Mutations in a minibinder against a Glutamicibacter glycosyltransferase

A leucine on one of the target's helices lies at the heart of this site, with polar helix residues on one side and the aromatic side chains of a strand on the other. The target is a glycosyltransferase family 2 protein from Glutamicibacter arilaitensis, possibly a single domain of it, and the binder is an 89-residue helical miniprotein. All structures and binding effects described here are computed, and none has been measured.

Target sequence: MRKAVKSTMTLIPGRISVVIPAYNQEAYICDALSSLVRQKLGRWELEVLVVDDASDDQTAALVRSYQDQLPGLKLISLTENAGVSAARNAGLEQATGEYFTFLDPDDWYSPSTWKRWPNP

Starting binder sequence: QSFFLDVQIKARLEAFRDAKKIELKEKILKYIFIGLLFRQGLTEENVEKNYEFLKDVVKKYSKEENKEELYKKLESFKEKFLEEVKELQ

The central leucine is target L92. In the starting model, the binder's first helix lies along target F100, T101 and F102 and reaches S85 and R88. Its second helix runs from target N89, L92 and E93 across L11 to Y99, W117 and P118. All mutations are in the binder, and each variant is built on and compared with the running best, initially the starting design.

Variant 1, Q1S/I34A, leaves predicted affinity about the same. Binder Q1 only grazes target R116, and serine makes no lasting contact. In the second helix, A34 still rests on target Y99, while binder Y31 gains packing against target G97 and E98. A large side chain seems unnecessary at 34, but the starting design is kept.

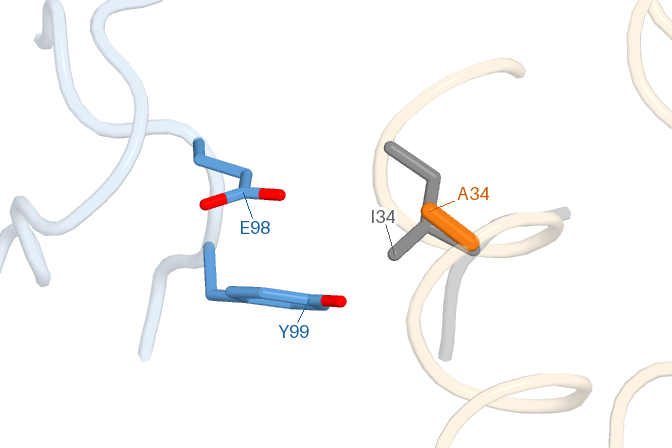
I34A beside target E98 and Y99, with the old side chain in gray, the new one in orange and target residues in blue. Here and below, any dashes link polar atoms that lie close in one sampled model; a bond that most other predictions lack is treated as absent in the text.

With variant 2, K21I, predicted binding is weaker. The lysine, in the loop between the first two helices, lies against target E93 and forms a salt bridge with it. Isoleucine hardly reaches E93 and has no charge to offer, which probably explains the loss.

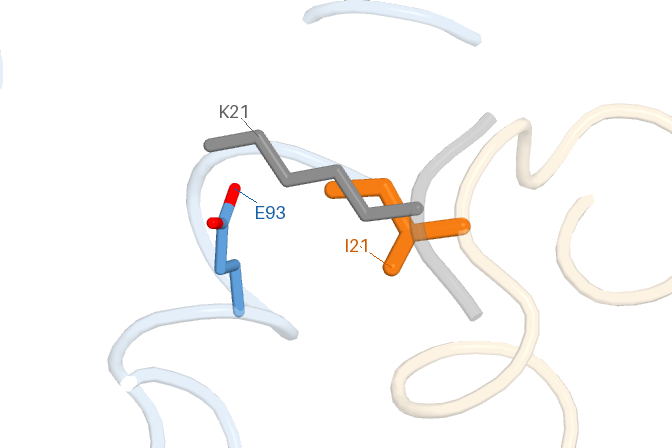
K21I next to target E93.

Variant 3 is A19G, and predicted affinity falls sharply. Binder A19, in the same loop, only brushes target N89, yet the variant has no reliably modelled binding position. That slight contact hardly accounts for it; glycine may loosen the turn that positions the two helices.

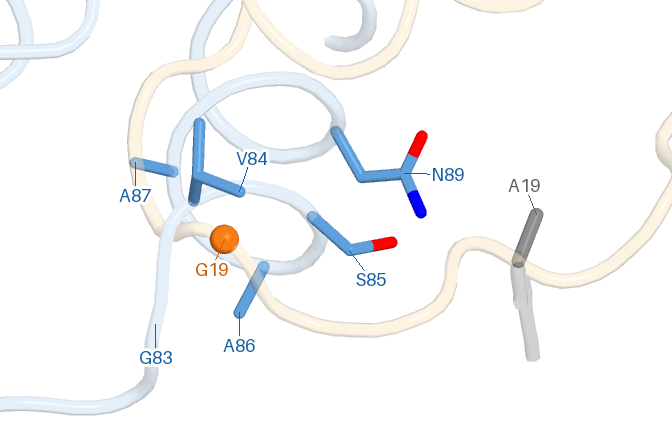
A19G near target S85, A86 and N89, with the variant overlaid on the earlier design's pose.

Predicted affinity rises with variant 4, E23D. The glutamate, early in the second helix, is in marginal contact with target M9, and the shorter aspartate has no steady partner. The contacts do not explain the gain. This variant becomes the running best.

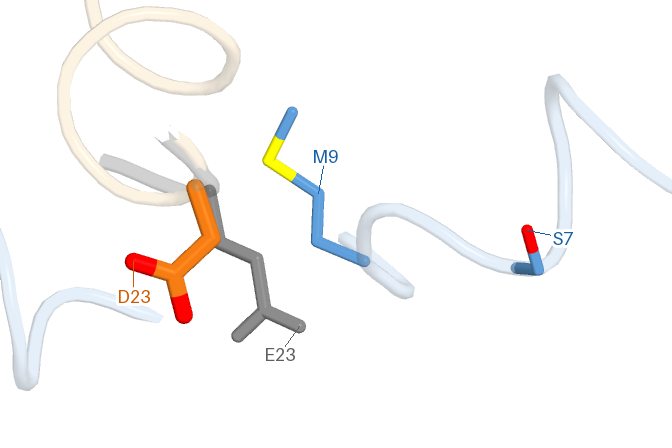
E23D near target S7 and M9.

Variant 5, F4L/A15S/I28V, has much weaker predicted binding. In the running best, binder F4 packs against target W117, the backbone of A15 hydrogen-bonds to target N89, and I28 covers target L92. The binder now shifts, L4 and S15 lose hold of the target, and V28 scarcely meets L92. Reduced hydrophobic contact is a plausible cause, although no single mutation can be blamed.

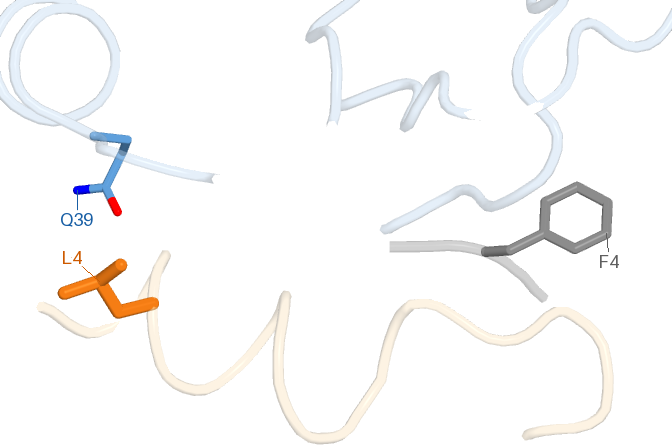
F4L near target Q39, with the old binder overlaid on the new pose.

In variant 6, L24A/K30M/F77H, predicted affinity drops steeply, and the model cannot place the binder with confidence. Binder L24 had nestled among target N89, L92 and E93, K30 lay on target L11, and F77, in the fourth helix, skimmed target M9. Alanine could fill little of the leucine's space, making L24A a reasonable but unproven suspect.

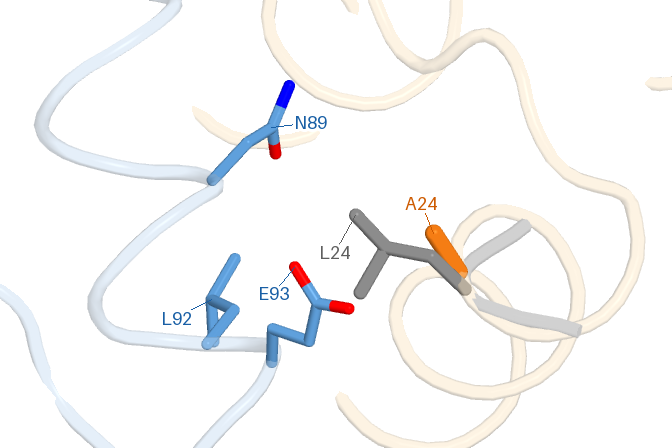
L24A among target N89, L92 and E93, with the variant overlaid on the earlier design's pose.

Variant 7, K27R, makes predicted binding far weaker. Binder K27 in the second helix packs against target M9 and hydrogen-bonds to the backbone of target L92, E93 and A95. With arginine, no dependable pose emerges. Lysine's compact ammonium group likely fits the carbonyl oxygens at this helix end in a way the broad, flat guanidinium cannot, despite the equal charge.

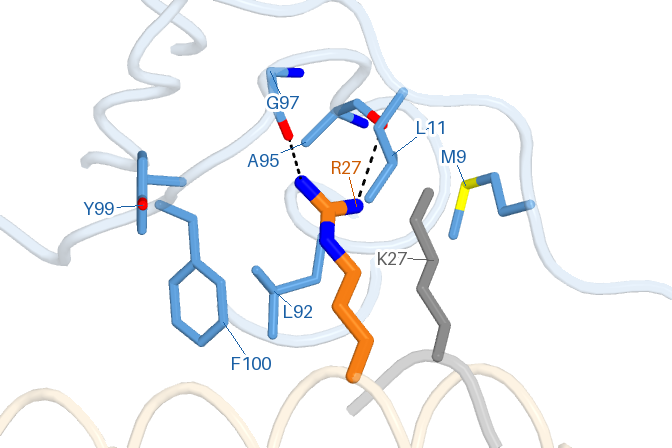
K27R with target M9, L92, A95 and G97 among the surrounding residues.

Variant 8, K30Y, produces no clear change in predicted affinity. The tyrosine keeps the lysine's contact with target L11 and extends to M9. Elsewhere, binder F4 leaves target W117, F38 leaves Y99, and A15 loses its backbone bond to N89. These changes may cancel, and the mutation is not carried forward.

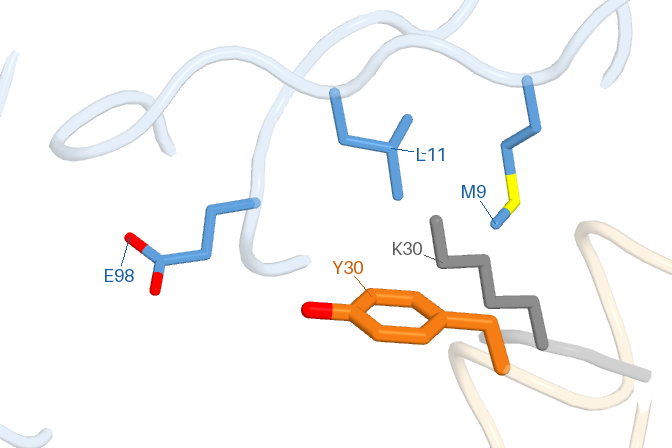
K30Y beside target M9, L11 and E98.

For variant 9, R12L/A15S/F38L, predicted binding is stronger. Binder R12 had packed on target F100 and hydrogen-bonded to its backbone; leucine gives up the bond but lies against both F100 and F102, a good chemical match for their rings. S15 hydrogen-bonds to target N89, and L38 adds W117 to the target residues Y99 and P118 that phenylalanine touched. The binder shifts, and its F4 parts from W117. The credit cannot be divided, and all three mutations enter the running best. Since A15S also appears in variant 5, its presence alone does not decide the outcome.

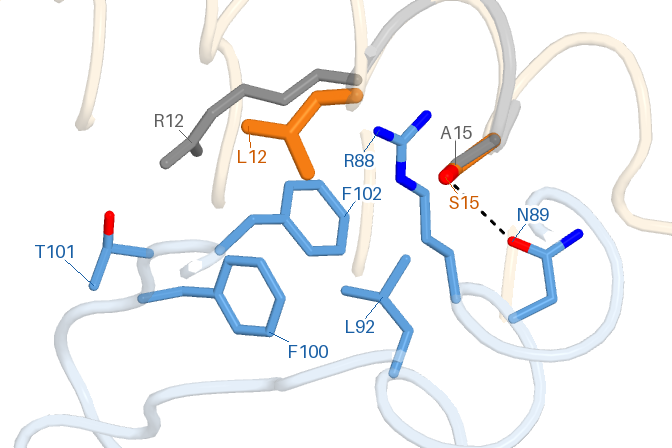
R12L and A15S facing target N89, L92, F100 and F102.

Variant 10, K21R/I28Q, brings a large fall in predicted affinity, with no convincing complex. Binder K21 had paired with target E93, and I28 had packed on L92. Arginine preserves the charge, whereas glutamine puts a polar amide where a hydrocarbon met the leucine. The latter seems the greater mismatch, but the two are not separated.

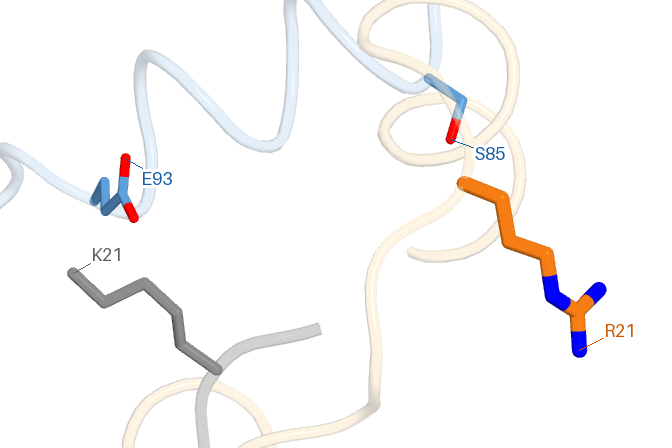
K21R near target S85 and E93, with the variant overlaid on the earlier design's pose.

Predicted binding is much weaker for variant 11, D18E/L24K/K72A, whose placement is also uncertain. Binder D18, at the end of the first helix, had hydrogen-bonded to target S85, while K72 in the fourth helix had no regular contact. Lysine at 24 would bring a charge into the space leucine filled beside target L92, and the longer E18 may also miss S85. Either could contribute.

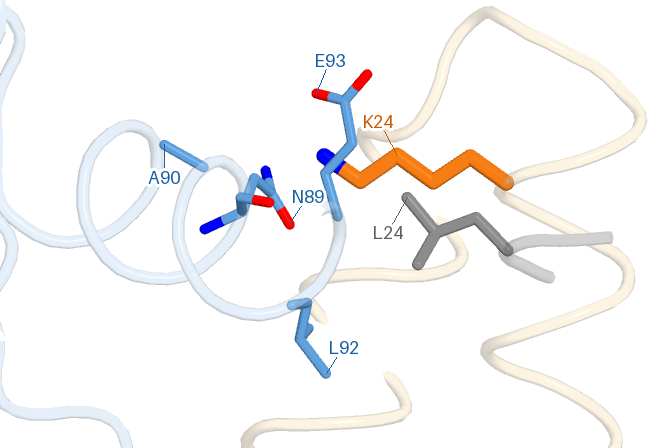
L24K among target N89, A90, L92 and E93.

Variant 12, I22V, leaves predicted binding essentially unchanged. Neither side chain, at the start of the second helix, keeps contact with the target, so removing a methyl group plausibly matters little. The running best retains isoleucine.

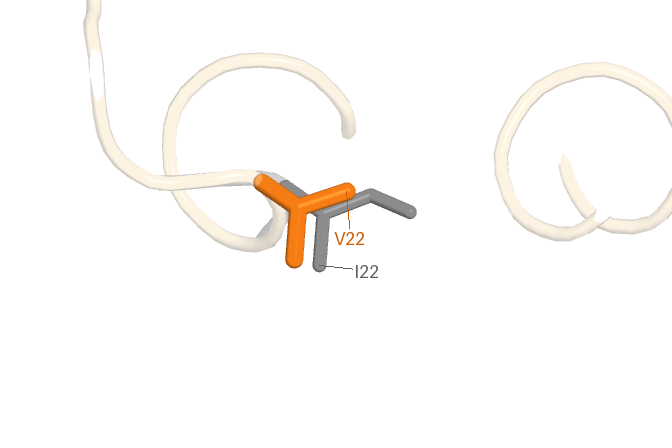
I22V, with no target residue close enough to be drawn.

With variant 13, Q8L/L24Y/I28Y, predicted affinity falls a long way, and no pose is well supported. Binder Q8 in the first helix had packed on target F102 and hydrogen-bonded to its backbone and to T101. Leucine cannot form those bonds, and tyrosines at 24 and 28 may overcrowd target L92.

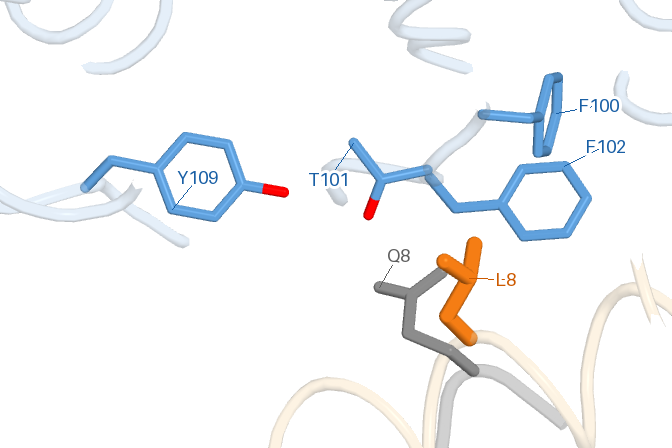
Q8L near target T101, F102 and Y109, with the variant overlaid on the earlier design's pose.

Variant 14, L12W/L38V, is predicted to bind far more weakly. W12 still meets target F100 and F102, but V38 holds only Y99, losing W117 and P118. The binder moves, adding contacts from its F4 to target T113, its S15 backbone to N89 and its Y31 to A95. These evidently do not compensate; tryptophan may be too bulky, valine too short, or both.

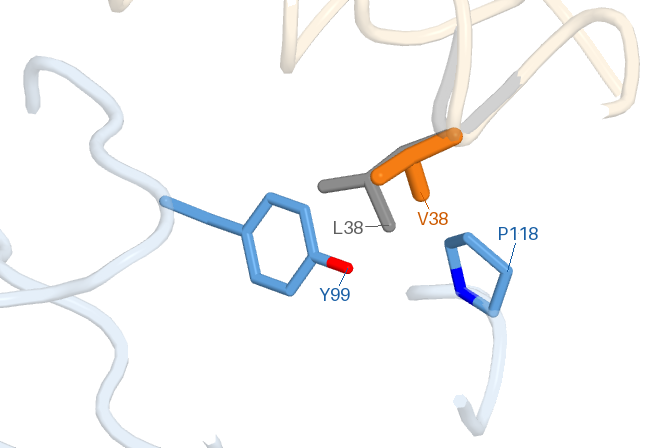
L38V beside target Y99 and P118, with the old binder overlaid on the new pose.

Variant 15 is S15H, for which predicted affinity falls markedly. Histidine keeps the hydrogen bond to target N89 and adds packing on S85, R88, L92 and F102. However, binder E14 loses its salt bridge to target R88, D18 its bond to S85, and L24 its packing on N89. Binder E84 also approaches the like-charged target E98. The ring appears to act as a wedge where a small residue lets the helices sit close.

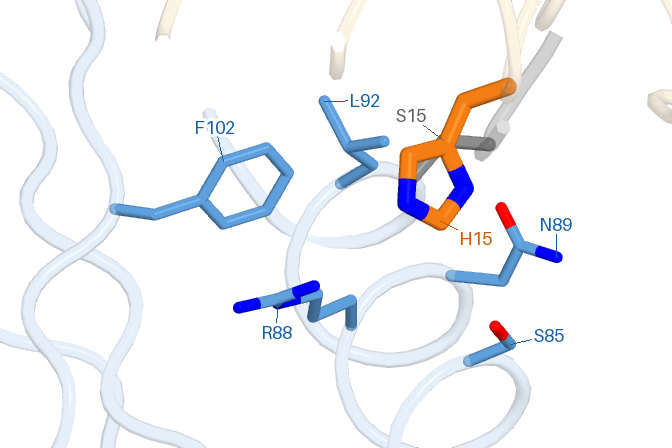
S15H among target S85, R88, N89, L92 and F102.

Variant 16, K30Y/E69I, gives stronger predicted binding. Y30 again spreads across target M9 and L11, nonpolar side chains that suit an aromatic ring. Position 69, in the fourth helix, has no stable target contact before or after. K30Y alone was neutral on an earlier background, so the gain could reflect the new background, an indirect effect of E69I, or their combination. Both mutations join the running best.

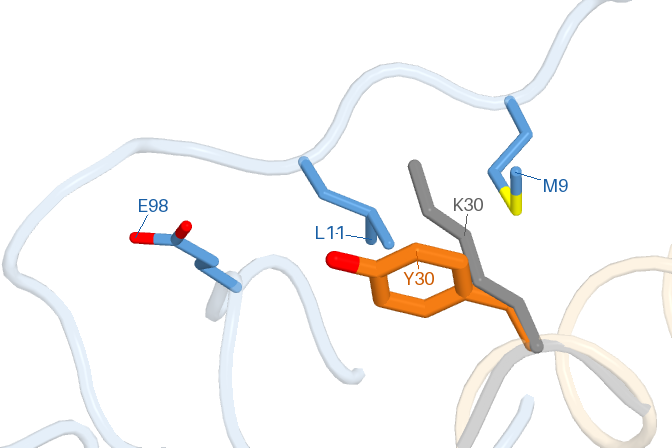
K30Y against target M9 and L11, with E98 nearby.

In variant 17, Q8Y/L24E/L38N, predicted affinity falls heavily, and the model finds no trustworthy arrangement. The mutations remove the amide that bonded to target T101 and F102, put an acid beside target L92 and E93, and replace the leucine on target Y99, W117 and P118 with a polar residue. Each is a plausible liability.

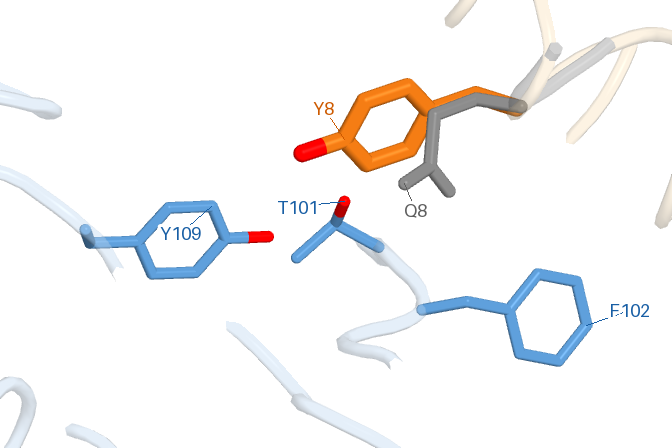
Q8Y near target T101, F102 and Y109, with the variant overlaid on the earlier design's pose.

Variant 18, Q8Y/S15P, also has far weaker predicted binding. The binder is displaced, and neither new residue engages the target steadily. The bonds from Q8 to the target strand and from S15 to N89 disappear, as does the salt bridge from binder E14 to target R88. Proline may additionally distort the first helix.

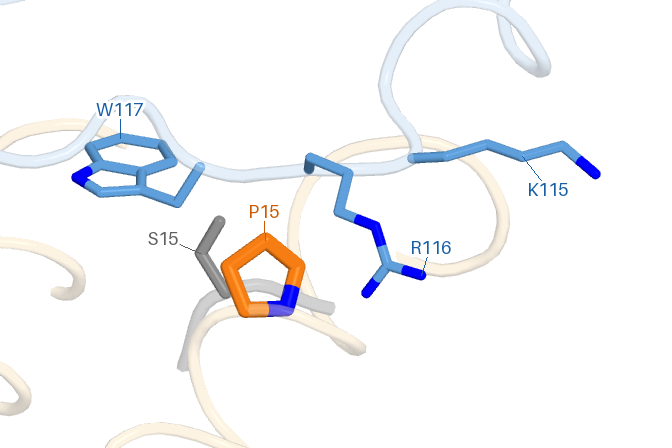
S15P near target K115, R116 and W117, with the old binder overlaid on the new pose.

With variant 19, E14Q, predicted affinity holds roughly level. The neutral glutamine loses the salt bridge to target R88 and finds no replacement, suggesting that this pair contributes little. The running best keeps E14.

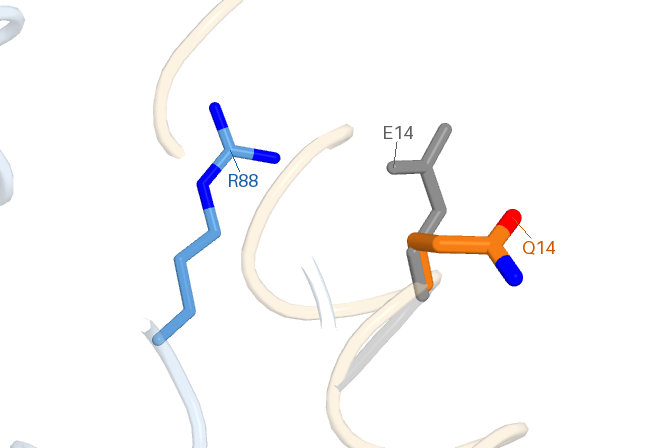
E14Q next to target R88.

The best design overall is variant 16, which carries R12L/A15S/E23D/K30Y/F38L/E69I relative to the start. Its predicted binding is much stronger than that of the starting design, and its interface is modelled with confidence.

Final binder sequence: QSFFLDVQIKALLESFRDAKKIDLKEKILYYIFIGLLLRQGLTEENVEKNYEFLKDVVKKYSKEENKEILYKKLESFKEKFLEEVKELQ

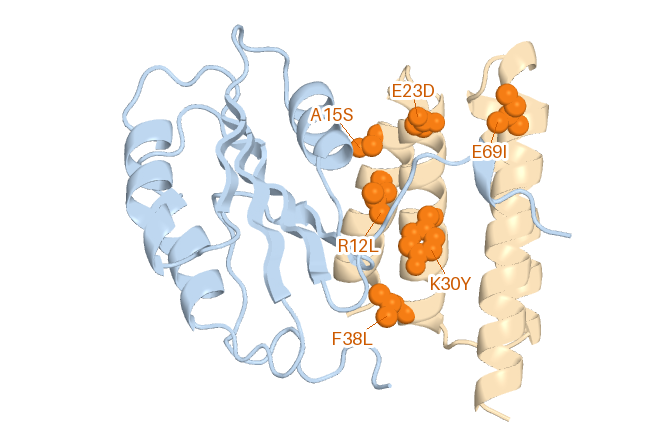
The final complex, with the target in pale blue, the binder in pale orange and side chains that differ from the start as orange spheres.

The predictions favor a binder that covers this target's hydrophobic surface with moderately sized side chains and anchors itself through precise polar contacts. Single mutations give the clearest guidance: lysine at binder 27 for the target backbone at L92, E93 and A95; lysine at 21 opposite target E93; a small residue such as serine at 15 beside target N89; and alanine rather than glycine at 19. Aspartate is favored at 23, for no evident reason.

Evidence from combined mutations supports glutamine at binder 8 for target T101 and F102, leucine at 12 for F100 and F102, leucine at 24 and isoleucine at 28 around L92, and leucine at 38 for Y99, W117 and P118. Tyrosine at 30 suits target M9 and L11, though it gave no gain alone. Binder Y31 spans target L11, L92, Y99 and F100 but was never varied, while positions 14, 22 and 34 tolerate the changes tried. The predictions argue against arginine at 27, bulk at 15, glycine at 19 and loss of the charge at 21, and, less directly, against shrinking, enlarging or adding polarity to the side chains that cover target L92.